A phenylalanine on a helix of this phage tail fiber from Enterobacteriaceae offered its ring to a nanobody, with a leucine and a lysine beside it on the same helix.

Target sequence: MMHLKNIVAGNPKTPDQYQLTKKFGVVWLYDEDGKNWYEEQKNFAADTLKVAYDKSNIIVAINKDASKINPEGRSVVELPDITANRRADVSGRWMYYGEREQIIRRFIHRKNCASK

Starting nanobody: QVQLQESGGGLVQAGGSLRLSCAASGTDISDYTMGWYRQAPGKERELVAGILRKGGKFYADSVKSRFTISRDNAKNTVYLQMNSLKPEDTAVYYCAAFRGSTDTDDYWGQGTQVTVSS

Computed backbone of the complex, before any changes:
Amino acid sequence: MMHLKNIVAGNPKTPDQYQLTKKFGVVWLYDEDGKNWYEEQKNFAADTLKVAYDKSNIIVAINKDASKINPEGRSVVELPDITANRRADVSGRWMYYGEREQIIRRFIHRKNCASK
Amino acid sequence: QVQLQESGGGLVQAGGSLRLSCAASGTDISDYTMGWYRQAPGKERELVAGILRKGGKFYADSVKSRFTISRDNAKNTVYLQMNSLKPEDTAVYYCAAFRGSTDTDDYWGQGTQVTVSS
């Protein structure tokens, strides 16, 4: 399963990419290993969930089409399209737990839920 | 000689769908970044969606959740599936083909009108 971590904007690296920035305004996006977001899109399976999470591990986007996700400042992980993963949403209540490669519900102890 | 022919435009009610096609001749579209642009009266032409030679897709923010670009290399054709159409999507839609080199011209289609009524 694909996992692109800590995606950030970077400069175009080829003349072709430079022309696309000039003509289309493409923002070139790279993960922490230097993998290009647009080149890696083809490596996602069609019927998996693509899950974007922020630096606090909060899920901020879920889509089966990776090209519909805004990855900048985020990480994107590919997960099986199963009930355990489909239950997540972008309410801020769901996190990606990288040590077990799982989606988990946040336990929120604020205000009235859990002063403990 | 590269030619791009758009089709699939028309009149549709808000909330409806259209699929635009752009048939290319005179070249293999796999050598090009293909794009859809639109121009509404009194506005500048704007990018709607693009598909890179290597397959990466990008969209204008205003259409990202509703439109899908695709290509069919066997038919030498690029598509724009437009769902949940809104009156502000009304424009002439243009197909365009670009290379990343400096030795070729950019190619544009004639445009197809999309009109979304409320």

All structures and outcomes here came from a computer model, and real binding may differ. Residues are numbered sequentially along each chain, without an antibody numbering scheme.

That phenylalanine, the target's Phe24, was surrounded by the nanobody's Thr33, Tyr37, Leu47, Phe58 and Phe98. On one flank, the nanobody's Arg53 and Asp106 formed salt bridges with target Asp16 and Lys23. On the other, CDR2 and the adjoining framework met target Gln41, Ser67 and Lys68. Each mutant was made from the best design so far, called the template, and all substitutions were in the nanobody.

## Mutant 1: Lys57→Arg/Tyr59→Val/Asp106→Pro

In CDR2, Lys57 made a backbone hydrogen bond to target Gln41 and lay against Ser67, while Tyr59 rested on the target's Ser67 and Lys68. In CDR3, Asp106 paired with target Lys23. Versus the template, the mutant was predicted to bind far worse, and it could not be placed reliably on the target. Losing an aromatic ring and a charge partner may have mattered, but no single substitution could be blamed.

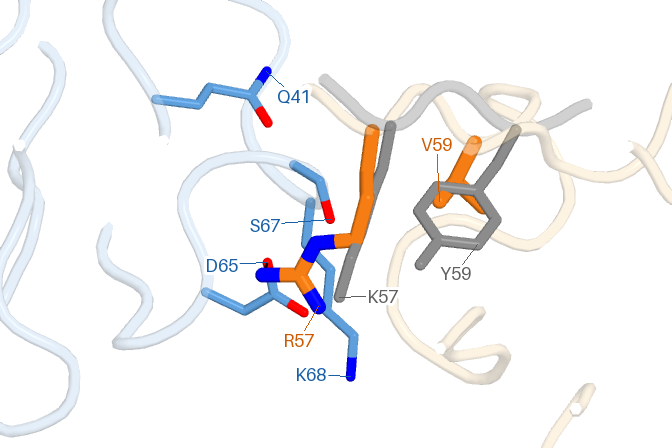
Lys57→Arg and Tyr59→Val near target Gln41, Ser67 and Lys68, with old side chains in gray, new ones in orange and target residues in blue. Each close-up shows one of several predicted models, with close polar atoms joined by dashes; the discussion ignores those that don't recur across predictions.

## Mutant 2: Arg53→Lys/Tyr59→Glu/Gly100→Glu

Arg53 in CDR2 paired with target Asp16, Tyr59 lay on target Ser67 and Lys68, and Gly100 in CDR3 grazed target Asp16 and Gln19. Taken together, these substitutions appeared to disfavor predicted binding strongly. No dependable binding arrangement emerged. A glutamate near the target's Asp16 could have been repelled, although the other two changes were also plausible causes.

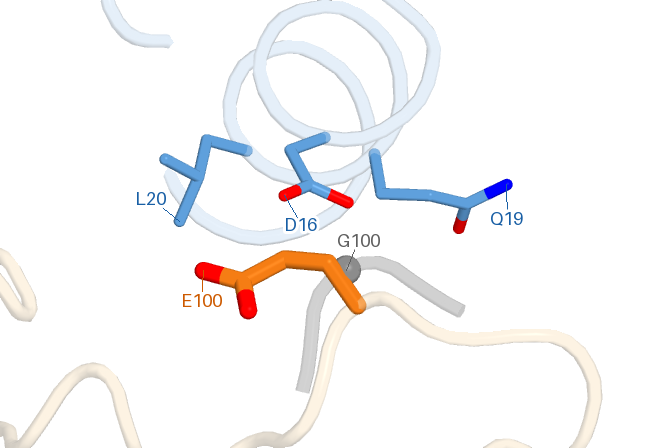
Gly100→Glu near target Asp16, Gln19 and Leu20.

## Mutant 3: Gly100→Tyr

Here Gly100, with its faint contact to target Asp16 and Gln19, was replaced alone. In the prediction, the mutant roughly matched the template, which was retained. The tyrosine settled against target Pro15, Asp16 and Gln19. There was evidently room for a ring, but the added contact brought no clear benefit.

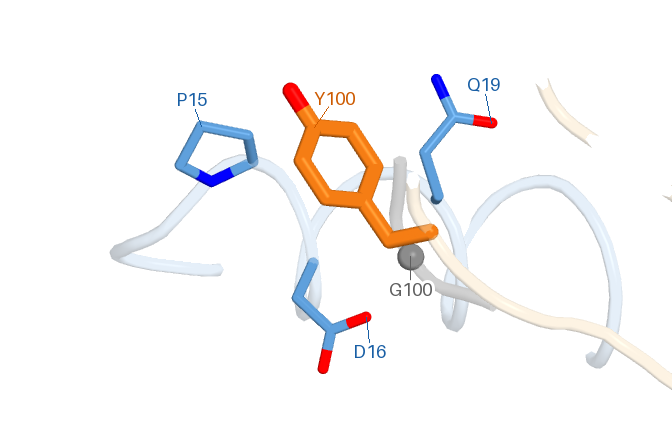
Gly100→Tyr beside target Pro15, Asp16 and Gln19.

## Mutant 4: Gly56→Asp

Gly56 in CDR2 only brushed the target's Tyr38 and Gln41. Compared with the template, the aspartate mutant was expected to bind far worse. Its position on the target was uncertain. Glycine fits tight spaces and adopts backbone angles that other residues resist, and either property may have been needed here.

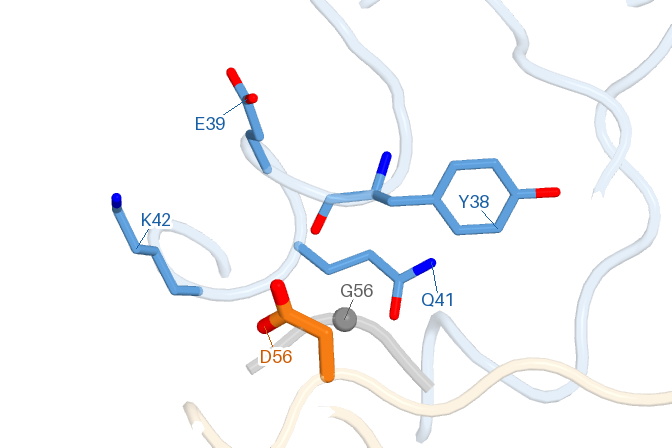
Gly56→Asp near target Tyr38, Glu39, Gln41 and Lys42.

## Mutant 5: Gly56→Ile

The same glycine, at the edge of target Tyr38 and Gln41, received a branched hydrophobic side chain. On its own, this appeared to disfavor binding in the model. Ile56 packed against target Tyr38, but the nanobody's Leu52 lost its contact with that ring. The backbone hydrogen bonds from Lys57 to target Gln41 and from Lys64 to target Lys68 also disappeared. Since both charged and hydrophobic replacements fared poorly, size or backbone shape was the likelier constraint.

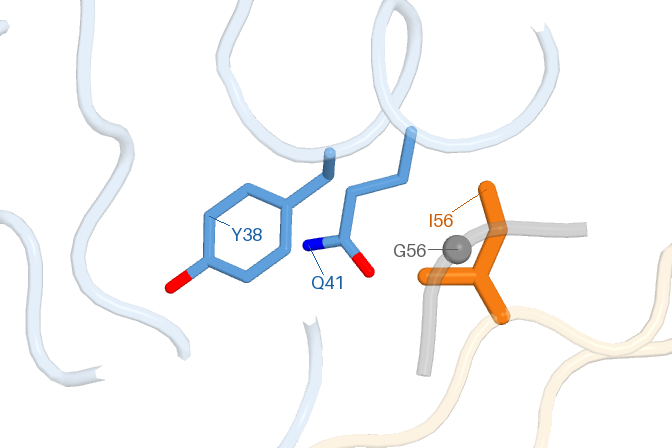
Gly56→Ile beside target Tyr38 and Gln41.

## Mutant 6: Leu52→Met

Leu52 in CDR2 lay against the target's Leu20 and Tyr38. The methionine mutant outperformed the template in predicted binding and became the new template. Met52 kept both contacts and also reached target Val26 and Trp28. Its longer, unbranched side chain probably fitted farther into this hydrophobic patch than the forked leucine could.

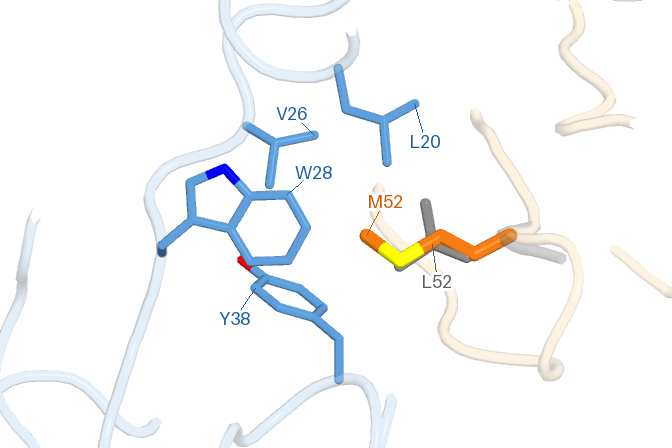
Leu52→Met among target Leu20, Val26, Trp28 and Tyr38.

## Mutant 7: Ser101→Gly

Ser101 in CDR3 made only marginal contact with target Asp16. Versus the template, the mutant was predicted to bind about equally well, and it was not carried forward. Gly101 formed a backbone hydrogen bond to target Asp16. Any gain may have been offset by a more flexible loop, or by competition from water.

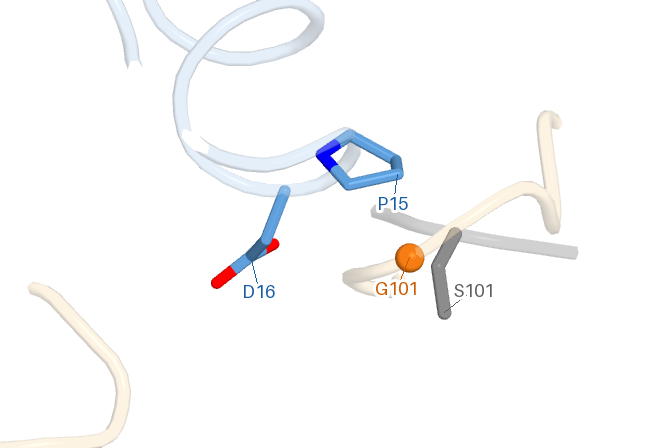
Ser101→Gly near target Pro15 and Asp16.

## Mutant 8: Lys57→Thr

Lys57 bonded to target Gln41 through its backbone and packed against target Ser67. Taken alone, the substitution appeared highly unfavorable for modelled binding. Yet Thr57 kept the backbone bond and added hydrogen bonds to both target residues. The contacts did not readily explain the result, though lysine's reach or its charge near target Asp65 may have been missed.

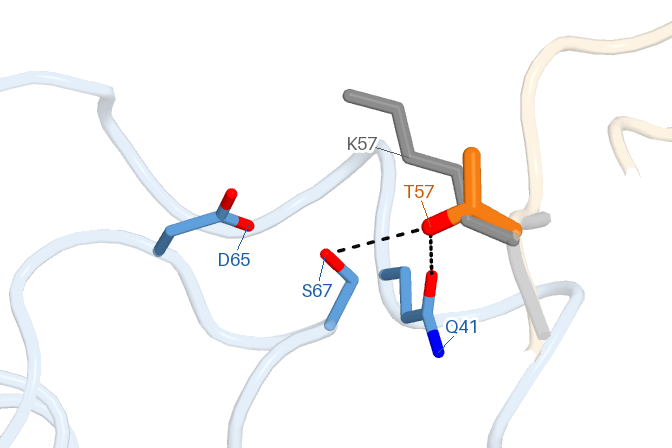
Lys57→Thr near target Gln41, Asp65 and Ser67.

## Mutant 9: Thr33→Leu/Phe58→Tyr/Phe98→Met

All three original residues touched the target's Phe24. Thr33 in CDR1 also met target Leu20, Phe58 in CDR2 met Val26, and Phe98 in CDR3 met Lys23. This set underperformed the template in predicted binding.

Leu33 now lay on target Asp16 and Leu20, and Tyr58 on target Val26 and Tyr38, leaving only Met98 of the three on Phe24. Met98 did not reach target Lys23, and Met52 lost target Val26. A new backbone hydrogen bond from Ser101 to target Gln19 apparently could not make up for the looser hydrophobic center.

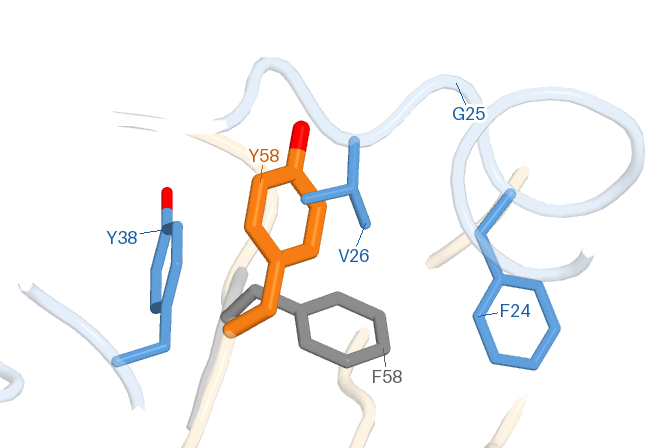
Phe58→Tyr near target Phe24, Val26 and Tyr38.

## Mutant 10: Tyr59→Thr

In this template, Tyr59 rested on target Lys68. By comparison, the threonine mutant was computed to bind worse. Thr59 had no lasting contact with the target, and framework residue Phe67 lost its backbone hydrogen bond to target Lys68. The tyrosine ring had probably held the lysine's long side chain where the framework could bond to it.

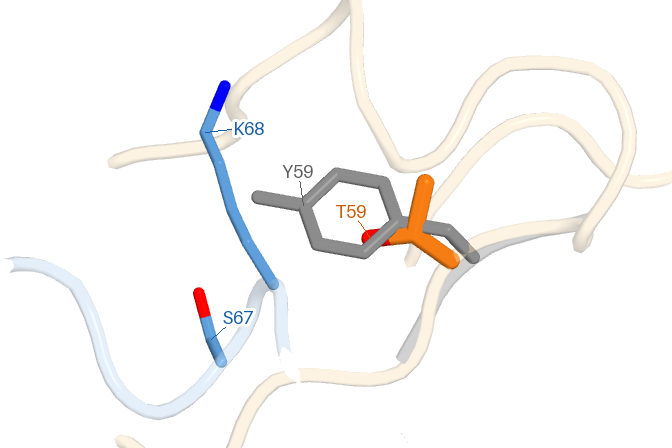
Tyr59→Thr near target Ser67 and Lys68.

## Mutant 11: Thr33→Phe/Arg53→Gln/Phe98→Ala

Thr33 touched target Leu20 and Phe24, Arg53 paired with target Asp16, and Phe98 covered target Lys23 and Phe24. As a group, the substitutions appeared to disfavor predicted binding.

Phe33 kept both contacts, but Gln53 found no stable partner and Ala98 touched only target Phe24. Elsewhere, Met52 lost target Leu20, and Phe58 lost target Phe24 and Val26. Crowding at position 33, the missing salt bridge and the smaller residue at 98 could each have contributed.

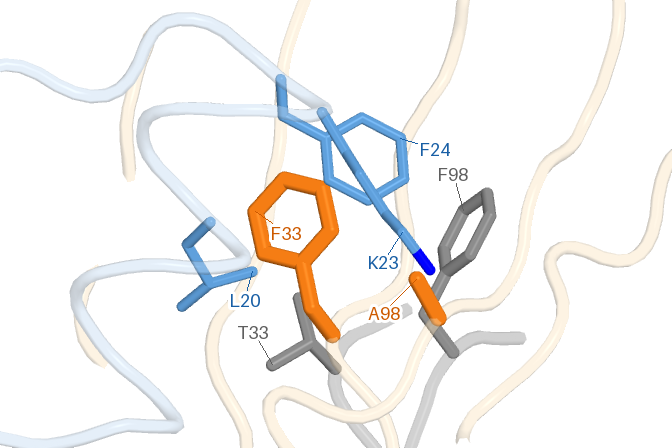
Thr33→Phe and Phe98→Ala near target Leu20, Lys23 and Phe24.

## Mutant 12: Met52→Leu/Gly100→Phe/Thr104→Asn

Met52 spanned target Leu20, Val26, Trp28 and Tyr38. In CDR3, Gly100 skimmed target Asp16 and Gln19, while Thr104 had no consistent partner. The mutant's predicted binding fell short of the template's.

Phe100 spread across target Asp16, Gln19, Leu20 and Lys23, and Asn104 remained unengaged. Leu52 retained only target Leu20. That loss agreed with the earlier advantage of methionine, although this mutant did not isolate it.

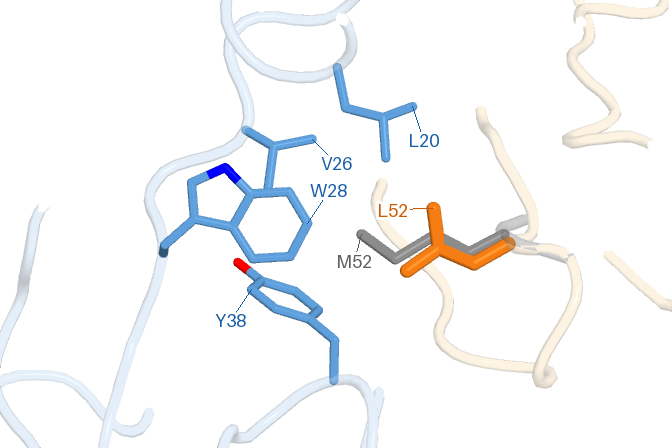
Met52→Leu among target Leu20, Val26, Trp28 and Tyr38.

## Mutant 13: Phe98→Tyr

Phe98 packed against the target's Lys23 and Phe24. Versus the template, the tyrosine mutant was predicted to bind better, and it was carried forward. Tyr98 preserved those contacts and extended to target Gln19 and Leu20. A ring with a polar tip probably suited this stretch of helix, where hydrophobic and polar side chains lay together.

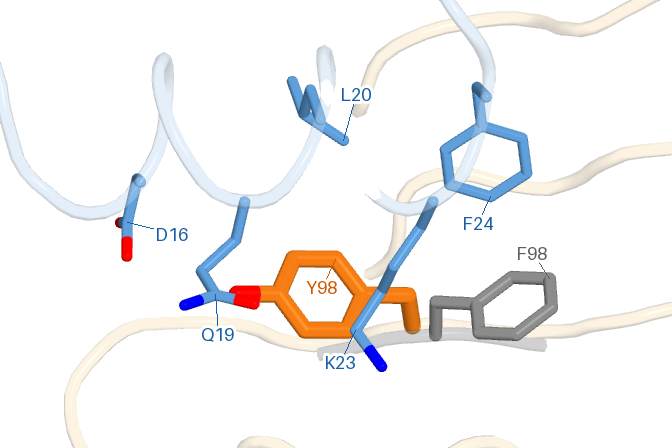
Phe98→Tyr beside target Gln19, Leu20, Lys23 and Phe24.

## Mutant 14: Thr104→Asn

Thr104 still made no persistent contact with the target. By itself, its replacement appeared neutral for predicted binding, so the template stayed. Asn104 just grazed target Lys23. Exchanging small polar residues at the margin of the interface presumably changed too little to matter.

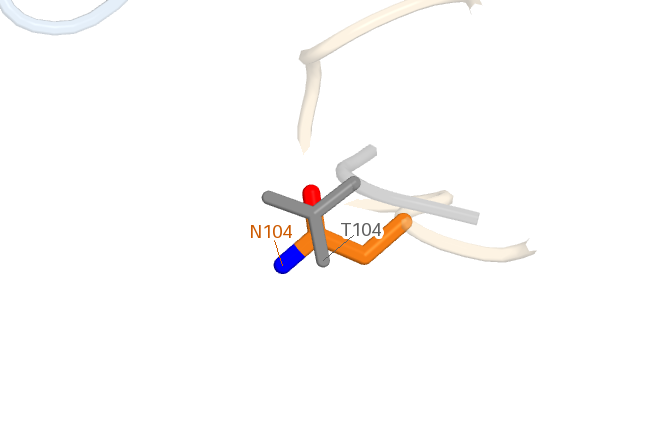
Thr104→Asn, with no target residue close enough to be drawn.

## Mutant 15: Thr33→Pro

Thr33 sat against target Leu20 and Phe24. In the model, the proline mutant underperformed the template by a wide margin. Pro33 kept Leu20 but lost Phe24. Beyond that lost contact, proline's constrained backbone and lack of an amide hydrogen may have distorted the end of CDR1.

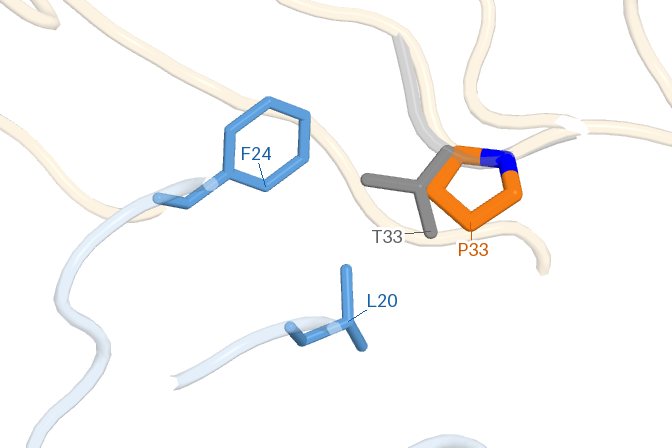
Thr33→Pro near target Leu20 and Phe24.

## Mutant 16: Lys54→Gly/Gly100→Tyr/Thr104→Asn

Lys54 in CDR2 lightly touched target Glu39 and Lys42, Gly100 brushed target Asp16, and Thr104 stayed largely clear. This mutant was expected to bind better than the template and replaced it.

Tyr100 packed on target Pro15, Asp16 and Gln19, while Gly54 barely met target Lys42 and Asn104 barely met target Gln19. Removing Lys54 may have eased repulsion from target Lys42 or relaxed the loop. The other two substitutions had each been neutral alone, Gly100→Tyr on an earlier template. However, Lys54→Gly was never tested separately, so the credit belonged to the combination.

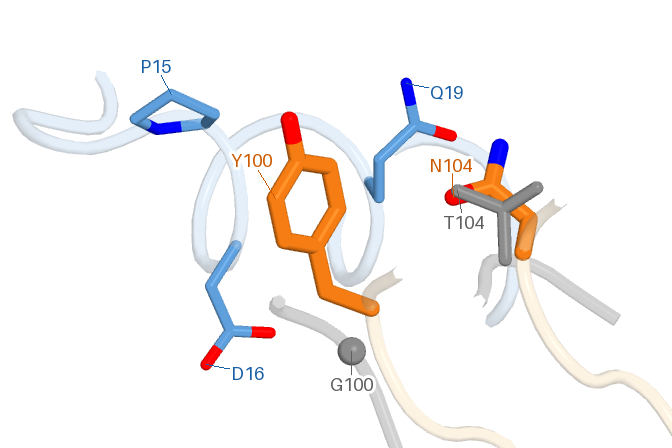
Gly100→Tyr and Thr104→Asn, with target Pro15, Asp16 and Gln19.

## Mutant 17: Tyr59→Trp

Tyr59 lay against target Ser67 and Lys68. In isolation, this substitution appeared to disfavor predicted binding strongly. Trp59 still packed on target Lys68 and formed a hydrogen bond to the backbone of target Ser67, so the contacts offered little explanation. With both a smaller and a larger residue faring worse, the position seemed to favor tyrosine's particular shape.

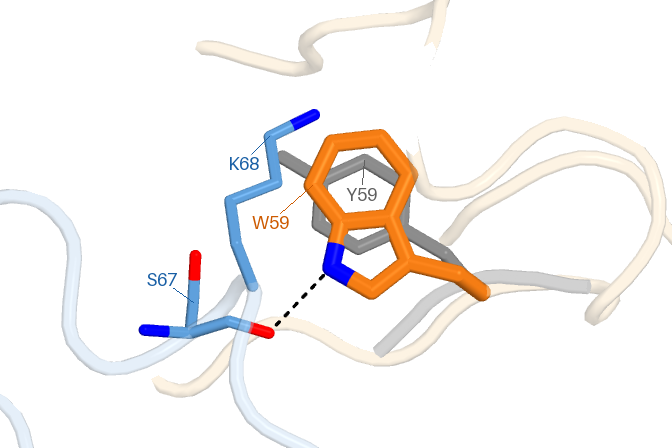
Tyr59→Trp beside target Ser67 and Lys68.

## Mutant 18: Thr33→Lys

Thr33, still touching target Leu20 and Phe24, was exchanged for a long, charged residue. The mutant's predicted binding fell far below the template's. Lys33 touched only target Leu20, and the nanobody's Phe58 left target Phe24 while gaining target Tyr38. Lysine probably fitted this hydrophobic spot poorly. As with proline, the decline accompanied lost contact with Phe24.

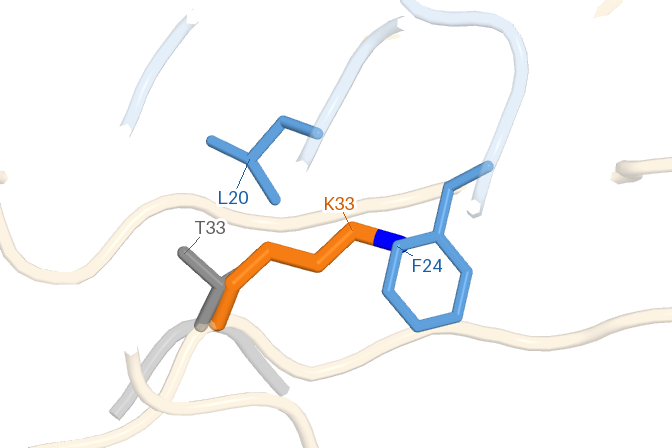
Thr33→Lys near target Leu20 and Phe24.

## The final design

The best design was mutant 16, which carried Leu52→Met/Lys54→Gly/Phe98→Tyr/Gly100→Tyr/Thr104→Asn. It was predicted to bind far better than the starting nanobody, with a confidently modelled interface.

Final sequence: QVQLQESGGGLVQAGGSLRLSCAASGTDISDYTMGWYRQAPGKERELVAGIMRGGGKFYADSVKSRFTISRDNAKNTVYLQMNSLKPEDTAVYYCAAYRYSTDNDDYWGQGTQVTVSS

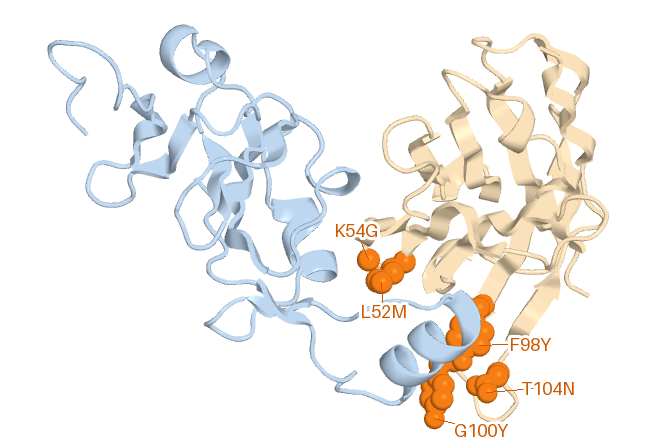
The final complex, with the target in pale blue, the nanobody in pale orange and the side chains that differ from the start as orange spheres.

The predictions favored a close hydrophobic enclosure of target Phe24, supplied by the nanobody's Thr33, Tyr37, Leu47, Phe58 and Tyr98. The two individually established gains extended this center. A long, flexible methionine at 52 reached across target Leu20, Val26, Trp28 and Tyr38, and a ring with a polar tip at 98 followed the target helix from Gln19 to Phe24.

Around this center, the favored design kept the salt bridges from Arg53 to target Asp16 and from Asp106 to target Lys23, although neither was tested alone. It also kept glycine at 56, lysine at 57 beside target Gln41 and Ser67, and tyrosine at 59 against target Lys68, which framework residues 64, 67 and 68 held by hydrogen bonds. Positions 100, 101 and 104 were more tolerant, and glycine at 54 was favored in combination.

The predictions argued against proline or lysine at 33, aspartate or isoleucine at 56, threonine at 57, and threonine or tryptophan at 59. Added hydrogen bonds did not by themselves improve predicted binding. The model favored substitutions that broadened the packing while leaving the contacts around target Phe24 and Lys68 intact.